# Side-chain chemistry of a minibinder for a ChsH2 zinc ribbon protein

The target, a ChsH2 rubredoxin-like zinc ribbon domain-containing protein from an unclassified Pseudonocardia, presents a chemically mixed site. Aromatic and aliphatic side chains lie among histidines, proline-rich loops and exposed backbone, so a binder must cover nonpolar surface without leaving polar groups unpaired.

All structures and binding effects here are computed, and none comes from an experiment. Each trial makes one or two substitutions in the running best, which begins as a 71-residue minibinder.

Target sequence: MSTASLVARHVDALLAGRLLAHRCSECRQITFPMTTACTGCGSFHHEEISLTGRGLLLFATHAGAPPAGPHPAETAPHVYCHVLLDEGVPVHAILLDVAATPEAMADLYERRNVIVDVAVPATADPLPLPAFRLRRPGRY

Starting binder: GKRYYMLIFLITQKGDKATAAVYFDADSDEIYYLDMEYTRDKDGRITAVTETFRDKDGTVLSTVTFPRIRN

Predicted starting complex, target first:
Amino acid sequence: MSTASLVARHVDALLAGRLLAHRCSECRQITFPMTTACTGCGSFHHEEISLTGRGLLLFATHAGAPPAGPHPAETAPHVYCHVLLDEGVPVHAILLDVAATPEAMADLYERRNVIVDVAVPATADPLPLPAFRLRRPGRY
Amino acid sequence: GKRYYMLIFLITQKGDKATAAVYFDADSDEIYYLDMEYTRDKDGRITAVTETFRDKDGTVLSTVTFPRIRN
Repeated sequence: MSTASLVARHVDALLAGRLLAHRCSECRQITFPMTTACTGCGSFHHEEISLTGRGLLLFATHAGAPPAGPHPAETAPHVYCHVLLDEGVPVHAILLDVAATPEAMADLYERRNVIVDVAVPATADPLPLPAFRLRRPGRY
Repeated sequence: GKRYYMLIFLITQKGDKATAAVYFDADSDEIYYLDMEYTRDKDGRITAVTETFRDKDGTVLSTVTFPRIRN
């Protein structure tokens, strides 16, 4: 499958609330997003798997990570984050429903066991990154 | 092609080091690189990530280290 086809499939999966990855048949490394070659060993042999979409919030910032590049100014502010999925896969993502402010970041950094779940943004043209929400108490 | 804002694809990931390609506009061939290195404590828990953003020529644009949220 070509890189362009994998990108389209990745984005379609995100719109359906799914995280698709490759598990390498040779070294068993999970690569997310899906790529043509294993990021660990370079093998083209893999199986497609669906990740749970649950994880721990590792890092969060309102200042952009990666740094903002030449992109449209109309893009809404985002909280960028890293999530460690239950499968042990760290992913770049955005965090929904958290204010992109230093105060909100400080509050997150004082919390314990910050669990997140994959979510579908309400916007018509979301970034091609997975989105997550903080797990609310009592939601199982 | 289809237009994407902020498309990120991993190139390599070995242990605690990874490099990704970043495209801000799918209609442009301009590529950026994001290098990532996770730091762990003696028990193997991730304690930080250092991210280095580079342009197409490899020139460093920024380096930031994020401490881990308490989990």

## The sheet facing the target's histidines

Trial 1 combines Ile11→Val in binder strand 1 with Leu34→Val in strand 3. Ile11 only grazes target Thr39, while Leu34 rests against target His92. When modeled, the pair appears to impair binding and is dropped. Val11 still grazes Thr39, but Val34 has no stable contact. Valine is probably too short to reach the histidine ring, although neither substitution is tested alone.

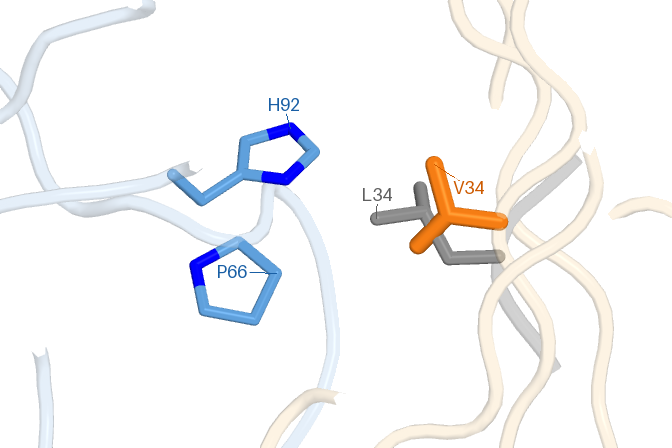
Leu34→Val is shown near target Pro66 and His92, with the old side chain gray, the new one orange and target residues blue. Dashes in these pictures mark polar contacts in a single prediction; the text counts only contacts that most of the models share.

Trial 2 makes Leu10→Ile in strand 1 and Glu51→Gln in strand 4. Leu10 touches target Thr39, and Glu51 hydrogen-bonds to target His82 and His92. Introduced into the binder, the substitutions leave predicted affinity about the same, and the running best stands. Ile10 keeps the threonine contact, while Gln51 bonds only to His92. A neutral amide seems an adequate replacement for the carboxylate here.

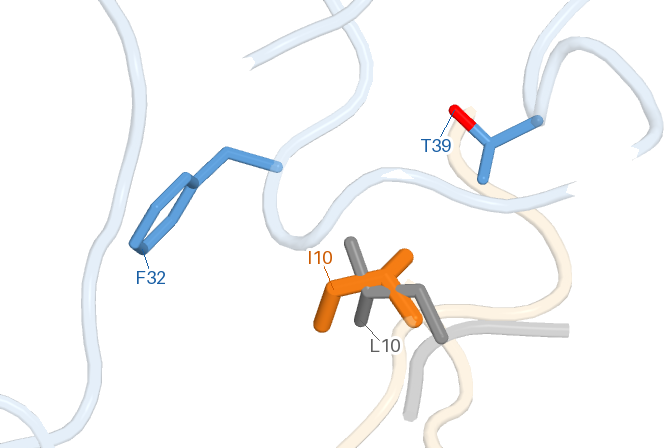
Leu10→Ile is shown with target Phe32 and Thr39.

## The loops around target Leu58 and Phe59

Trial 3 places Ile69→Pro in the binder's C-terminal loop. Ile69 nestles among target Leu57, Leu58, Phe59, Leu108 and Tyr109, and its backbone hydrogen-bonds to that of Leu58. The computed verdict is strongly destabilizing for binding, so isoleucine stays. No reliable bound arrangement emerges. Proline lacks both an amide hydrogen and isoleucine's reach, so it probably disrupts backbone pairing and nonpolar packing together.

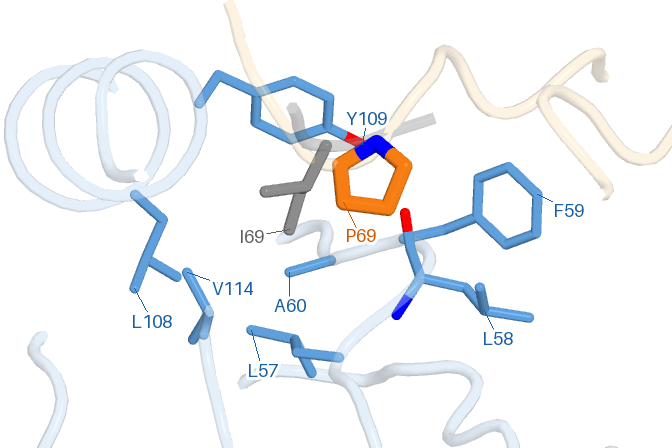
Ile69→Pro is overlaid on the earlier design's pose, among target Leu57, Leu58, Phe59, Leu108 and Tyr109.

Trial 4 makes Ile46→Lys at a binder loop position that leans on target Phe59. Against the target, the variant is predicted to outperform the running best, and it takes that place. Lys46 still lies against the ring, presumably through its methylene groups. Binder Phe9, Val64 and Phe66 gain contacts with target Thr35, Gly64 and Ala60, respectively, while binder Met6, Leu7 and Ile8 lose some packing. Lysine may suit a partly exposed position, but the local contact alone does not explain the gain.

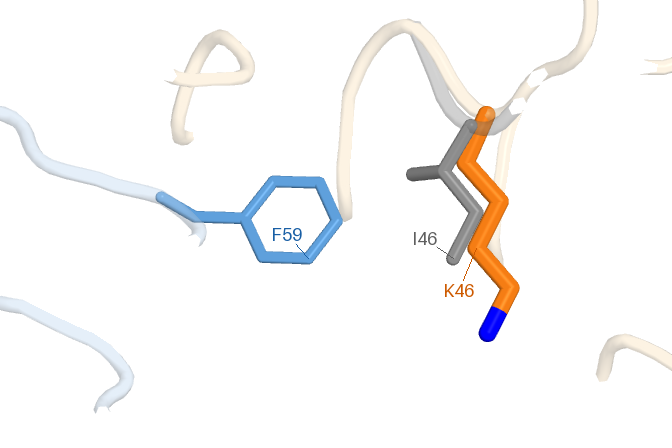
Ile46→Lys is shown beside target Phe59, with the earlier binder overlaid on the variant's pose.

Trial 5 introduces Arg70→Leu in the C-terminal loop. Arg70 hydrogen-bonds to the backbone of target Tyr109 and Asn113 and lies against target Arg112 despite their like charges. Predicted affinity is classed as severely compromised, and arginine is retained. Leu70 moves onto target Leu57, Leu58, Phe59 and Tyr109 and pairs with the Leu58 backbone, the role previously seen for binder Ile69. In this background, a second nonpolar residue may compete for that pocket and pull the tail out of register.

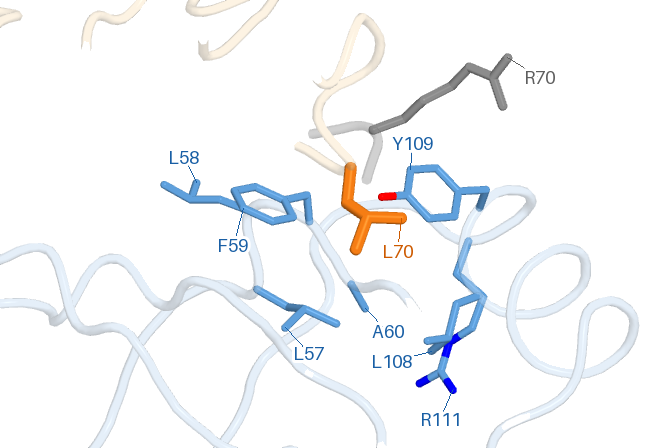
Arg70→Leu is shown with target Leu57, Leu58, Phe59 and Tyr109.

## The N-terminal segment, strand 5 and the tail

Trial 6 pairs Leu7→Trp in strand 1 with Arg68→Ser in strand 5. Binder Leu7 meets Val7 and His10 on a target helix, and Arg68 lies across target Phe59. In the model, the pair appears to impair binding greatly and is discarded. The variant cannot be placed with confidence. Tryptophan may crowd the helix, or serine may leave the phenyl ring uncovered, but these effects cannot be separated.

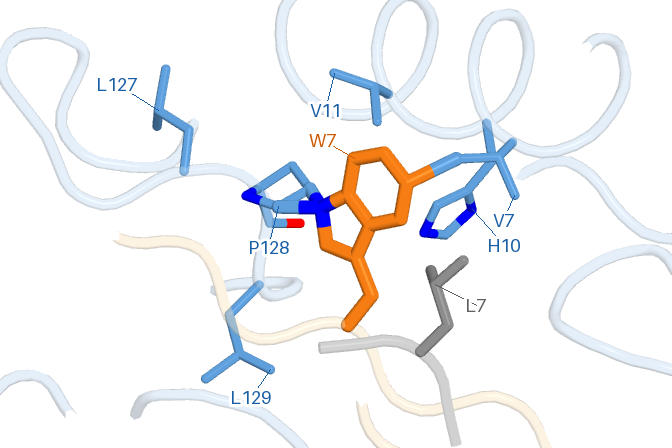
Leu7→Trp is shown with target Val7, His10, Val11 and Pro128.

Trial 7 combines Leu7→Thr, at the same helix contact, with Val64→Tyr in strand 5, where valine sits against target Gly64. Together they give a far lower predicted affinity, and neither is kept. There is no dependable pose from which to read contacts. Threonine brings a hydroxyl to a largely nonpolar contact and tyrosine adds bulk close to the target backbone, so either could be responsible.

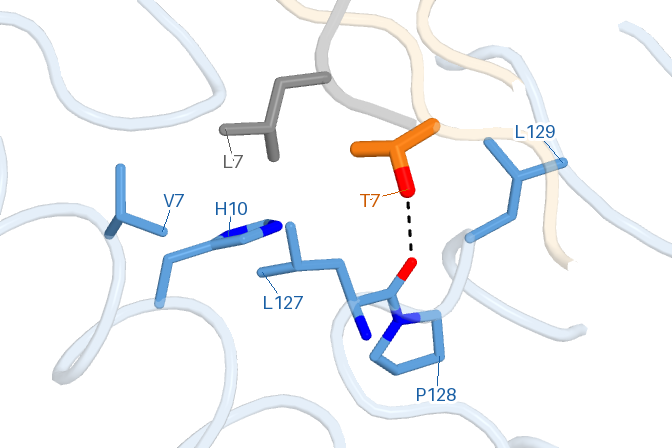
Leu7→Thr is shown with target Val7, His10 and Leu127 through Leu129.

Trial 8 joins Tyr4→Asp in the N-terminal loop to Arg70→Leu. Tyr4 touches target His71, and Arg70 engages target Tyr109, Arg112 and Asn113. The predicted verdict is strongly destabilizing, leaving the running best unchanged. The binding geometry is uncertain. Because Arg70→Leu alone is already damaging in this background, the result says little about aspartate at position 4.

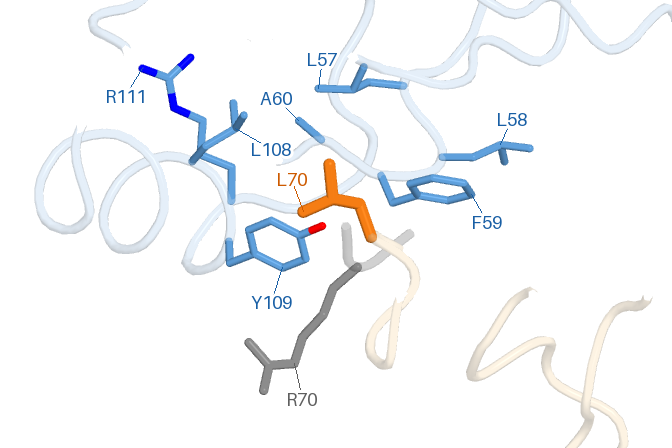
Arg70→Leu is shown near target Leu57 through Ala60, Leu108, Tyr109 and Arg111.

Trial 9 makes Ser62→Tyr and Arg70→Tyr. Ser62, in strand 5, has no lasting target contact, whereas Arg70 holds the target backbone at Tyr109 and Asn113. The variant is predicted to perform far worse than the running best and is set aside. It has no well-defined pose. An aromatic residue at position 70 might disturb the tail as leucine does in trial 5, but Tyr62 may also contribute.

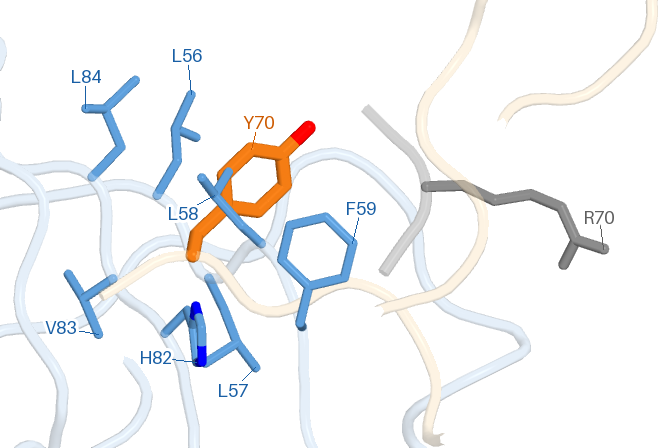
Arg70→Tyr is overlaid on the earlier design's pose, with target Leu56 through Phe59 and His82 through Leu84.

Trial 10 tests Val64→Ala alone, trimming the strand 5 side chain that meets target Gly64. Computed affinity falls into the severely compromised class, so valine remains. Ala64 still touches Gly64, but binder Lys46 leaves target Phe59 and binder Ile69 leaves target Ala60. Valine favors strand geometry more than alanine does, so it may help position this part of the binder.

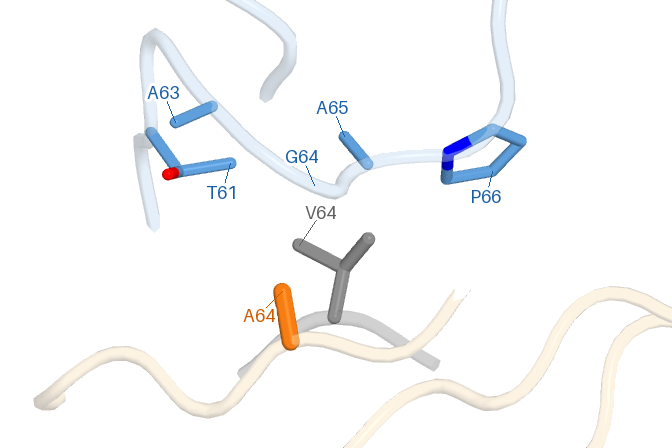
Val64→Ala is shown with target Thr61 and Ala63 through Pro66.

## The sheet and its flanking loops

Trial 11 changes two binder loops with Phe24→Asp and Lys46→Arg. Phe24 covers target Gly69 and Pro70, and Lys46 contacts target Phe59. As modeled, the pair appears to weaken binding sharply and is not carried forward. No trustworthy complex results. Replacing an aromatic ring against proline with a carboxylate is a plausible cause, though a cost from arginine cannot be excluded.

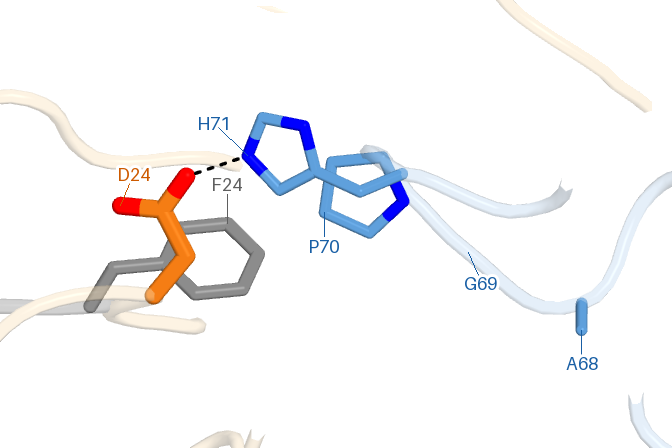
Phe24→Asp is shown with target Ala68, Gly69, Pro70 and His71.

Trial 12 makes Met36→Val in strand 3, where methionine only brushes target His82 and His92. Introduced alone, it gives a much poorer predicted affinity, and methionine stays. Val36 brushes only His82, while binder Leu34 loses target His92 and binder Arg70 loses its packing against target Arg112. The long, flexible methionine may support neighboring side chains, since its light direct contacts do not account for so large an effect.

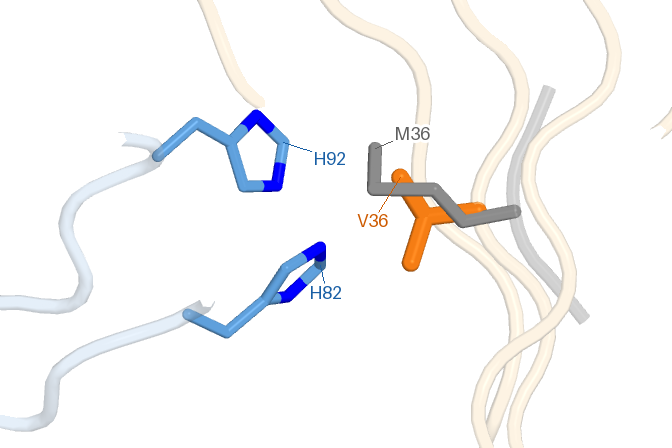
Met36→Val is shown with target His82 and His92.

Trial 13 combines Ala26→Val in a loop with Pro67→Arg in strand 5. Ala26 makes no consistent contact, while Pro67 pairs with the backbone of target Ala60 and touches target Tyr109. The computed verdict is stabilizing for binding, and the variant becomes the running best. Val26 now reaches target Val7, and Arg67 preserves the proline's contacts. Nearby, binder Val64 and Thr65 engage target Thr61. The gain could reflect the added nonpolar contact, a more regular strand without proline, or both.

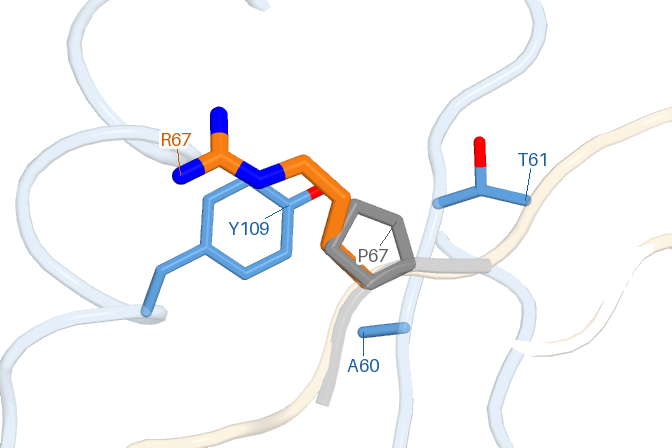
Pro67→Arg is shown with target Ala60, Thr61 and Tyr109.

## The face toward the target's N-terminal helix

Trial 14 removes a hydroxyl with Tyr5→Phe in the binder's N-terminal loop, where tyrosine rests on target Val11 and Pro128. The variant is predicted to perform on par with the running best, which is retained. Phe5 only skims target Val11, Leu127 and Pro128. The hydroxyl therefore seems to contribute little in this pose.

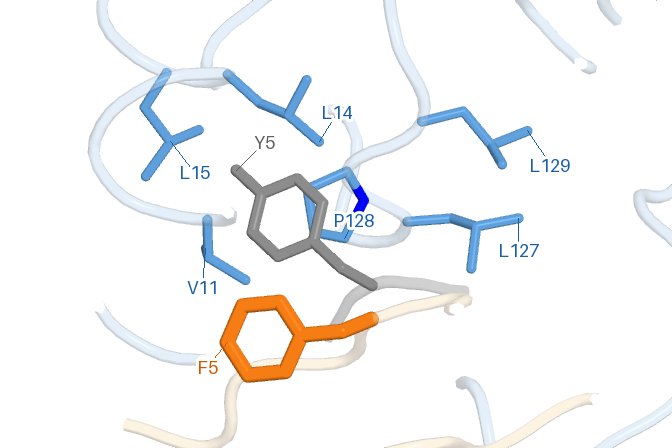
Tyr5→Phe is shown with target Val11, Leu14, Leu15, Leu127 and Pro128.

Trial 15 makes Leu7→Val and Leu10→Tyr in strand 1. Binder Leu7 contacts target Val7 and His10, while binder Leu10 by now has no stable partner. Predicted affinity is classed as improved, and both substitutions enter the running best. The new valine keeps the contact with target Val7, and Tyr10 reaches target Pro90 and His92, hydrogen-bonding to the latter. The binder's N-terminus also shifts: Tyr4 moves onto target Val11 and Leu14, and Lys2 pairs with the backbone of target Leu127. Tyrosine's ring and hydroxyl plausibly suit the histidine, but the smaller residue at position 7 may share the credit.

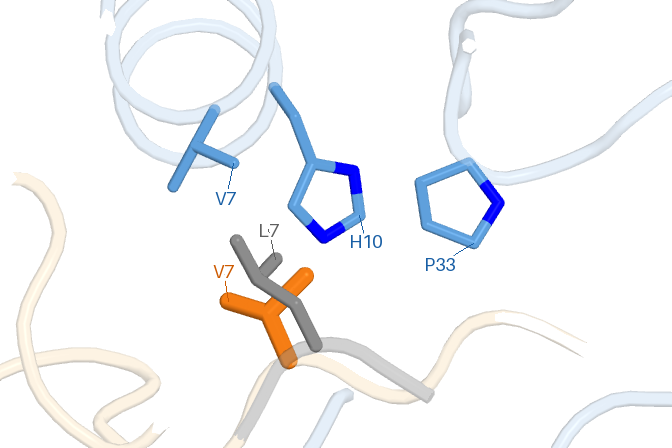
Binder Leu7→Val is shown with target Val7, His10 and Pro33.

## Strand 4 and the C-terminal loop

Trial 16 introduces Val49→Ile and Glu51→Val in strand 4. Val49 sits against target Phe59 and His82, and Glu51 hydrogen-bonds to target His82 and His92. The modeled pair appears to impair binding severely and is rejected. Ile49 keeps the same partners, but Val51 has none, and the binder's N-terminus loses backbone bonds to target Leu127. Since glutamine is tolerated in trial 2, the likeliest cause is the loss of all side-chain hydrogen bonding at position 51, though this is not isolated.

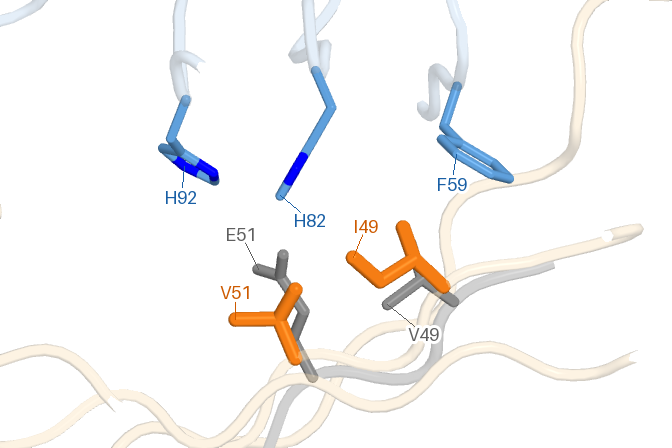
Val49→Ile and Glu51→Val are shown with target Phe59, His82 and His92.

Trial 17 alters both terminal loops with Lys2→Leu and Arg70→Leu. Lys2 touches target Pro72 and pairs with target Leu127. Arg70 bonds to the backbone of target Tyr109, forms a salt bridge with target Glu110 and lies against target Arg112. With both substitutions, predicted affinity is roughly conserved, and the running best stands. Leu2 makes only glancing contacts, while Leu70 stays beside Arg112 and pairs with the backbone of target Asn113. Unlike in trial 5, it does not enter the pocket used by binder Ile69. The substitutions adopted since then may hold the tail in register, although compensation by Leu2 is also possible.

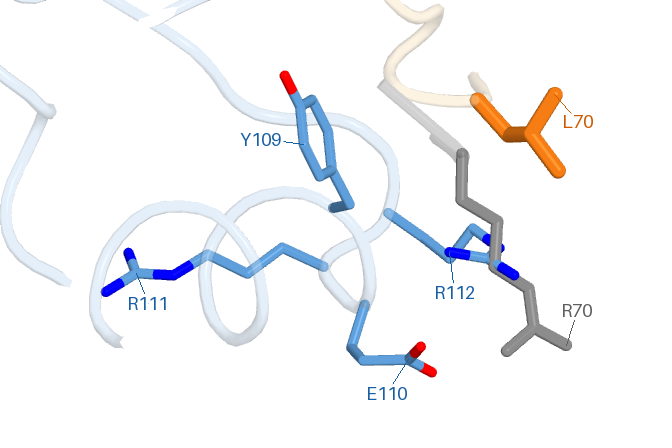
Arg70→Leu is shown with target Tyr109, Glu110, Arg111 and Arg112.

## The whole interface

The overall best design comes from trial 15 and carries Leu7→Val, Leu10→Tyr, Ala26→Val, Ile46→Lys and Pro67→Arg. It is predicted to bind far better than the starting design, and its interface is modeled with confidence.

Final binder: GKRYYMVIFYITQKGDKATAAVYFDVDSDEIYYLDMEYTRDKDGRKTAVTETFRDKDGTVLSTVTFRRIRN

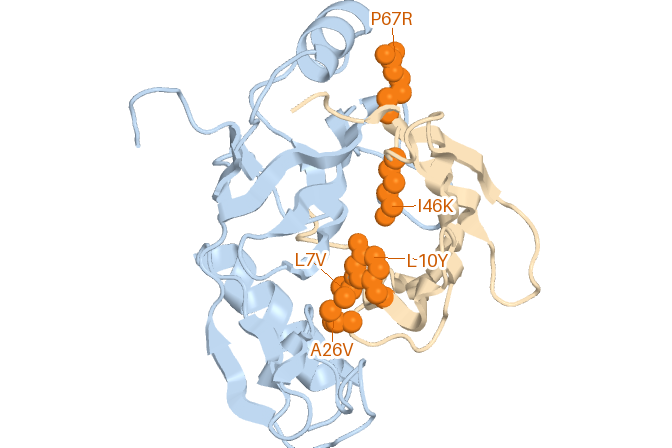
The final complex is shown with the target pale blue, the binder pale orange and the side chains that differ from the start as orange spheres.

The predictions favor a binder whose C-terminal segment pairs with the backbone of target Leu58 and Ala60. That segment carries valine at position 64, an aromatic ring at 66 and isoleucine at 69, in the pocket formed by target Leu57, Leu58, Leu108 and Tyr109. Opposite the target's histidines, the predictions favor hydrogen-bonding side chains, glutamate or glutamine at binder position 51 and tyrosine at 10, supported by Leu34 and Met36. Lysine at binder position 46 suits target Phe59, valines at 7 and 26 meet target Val7, and binder Phe24 covers target Pro70.

The clearest changes to avoid are proline at binder position 69, alanine at 64 and valine at 36, each predicted to be very costly on its own. A hydrophobic residue at 70 is a risk that depends on the rest of the sequence. Paired substitutions argue more tentatively against a shorter side chain at 34, a nonpolar one at 51, aspartate at 24, and tryptophan or threonine at 7.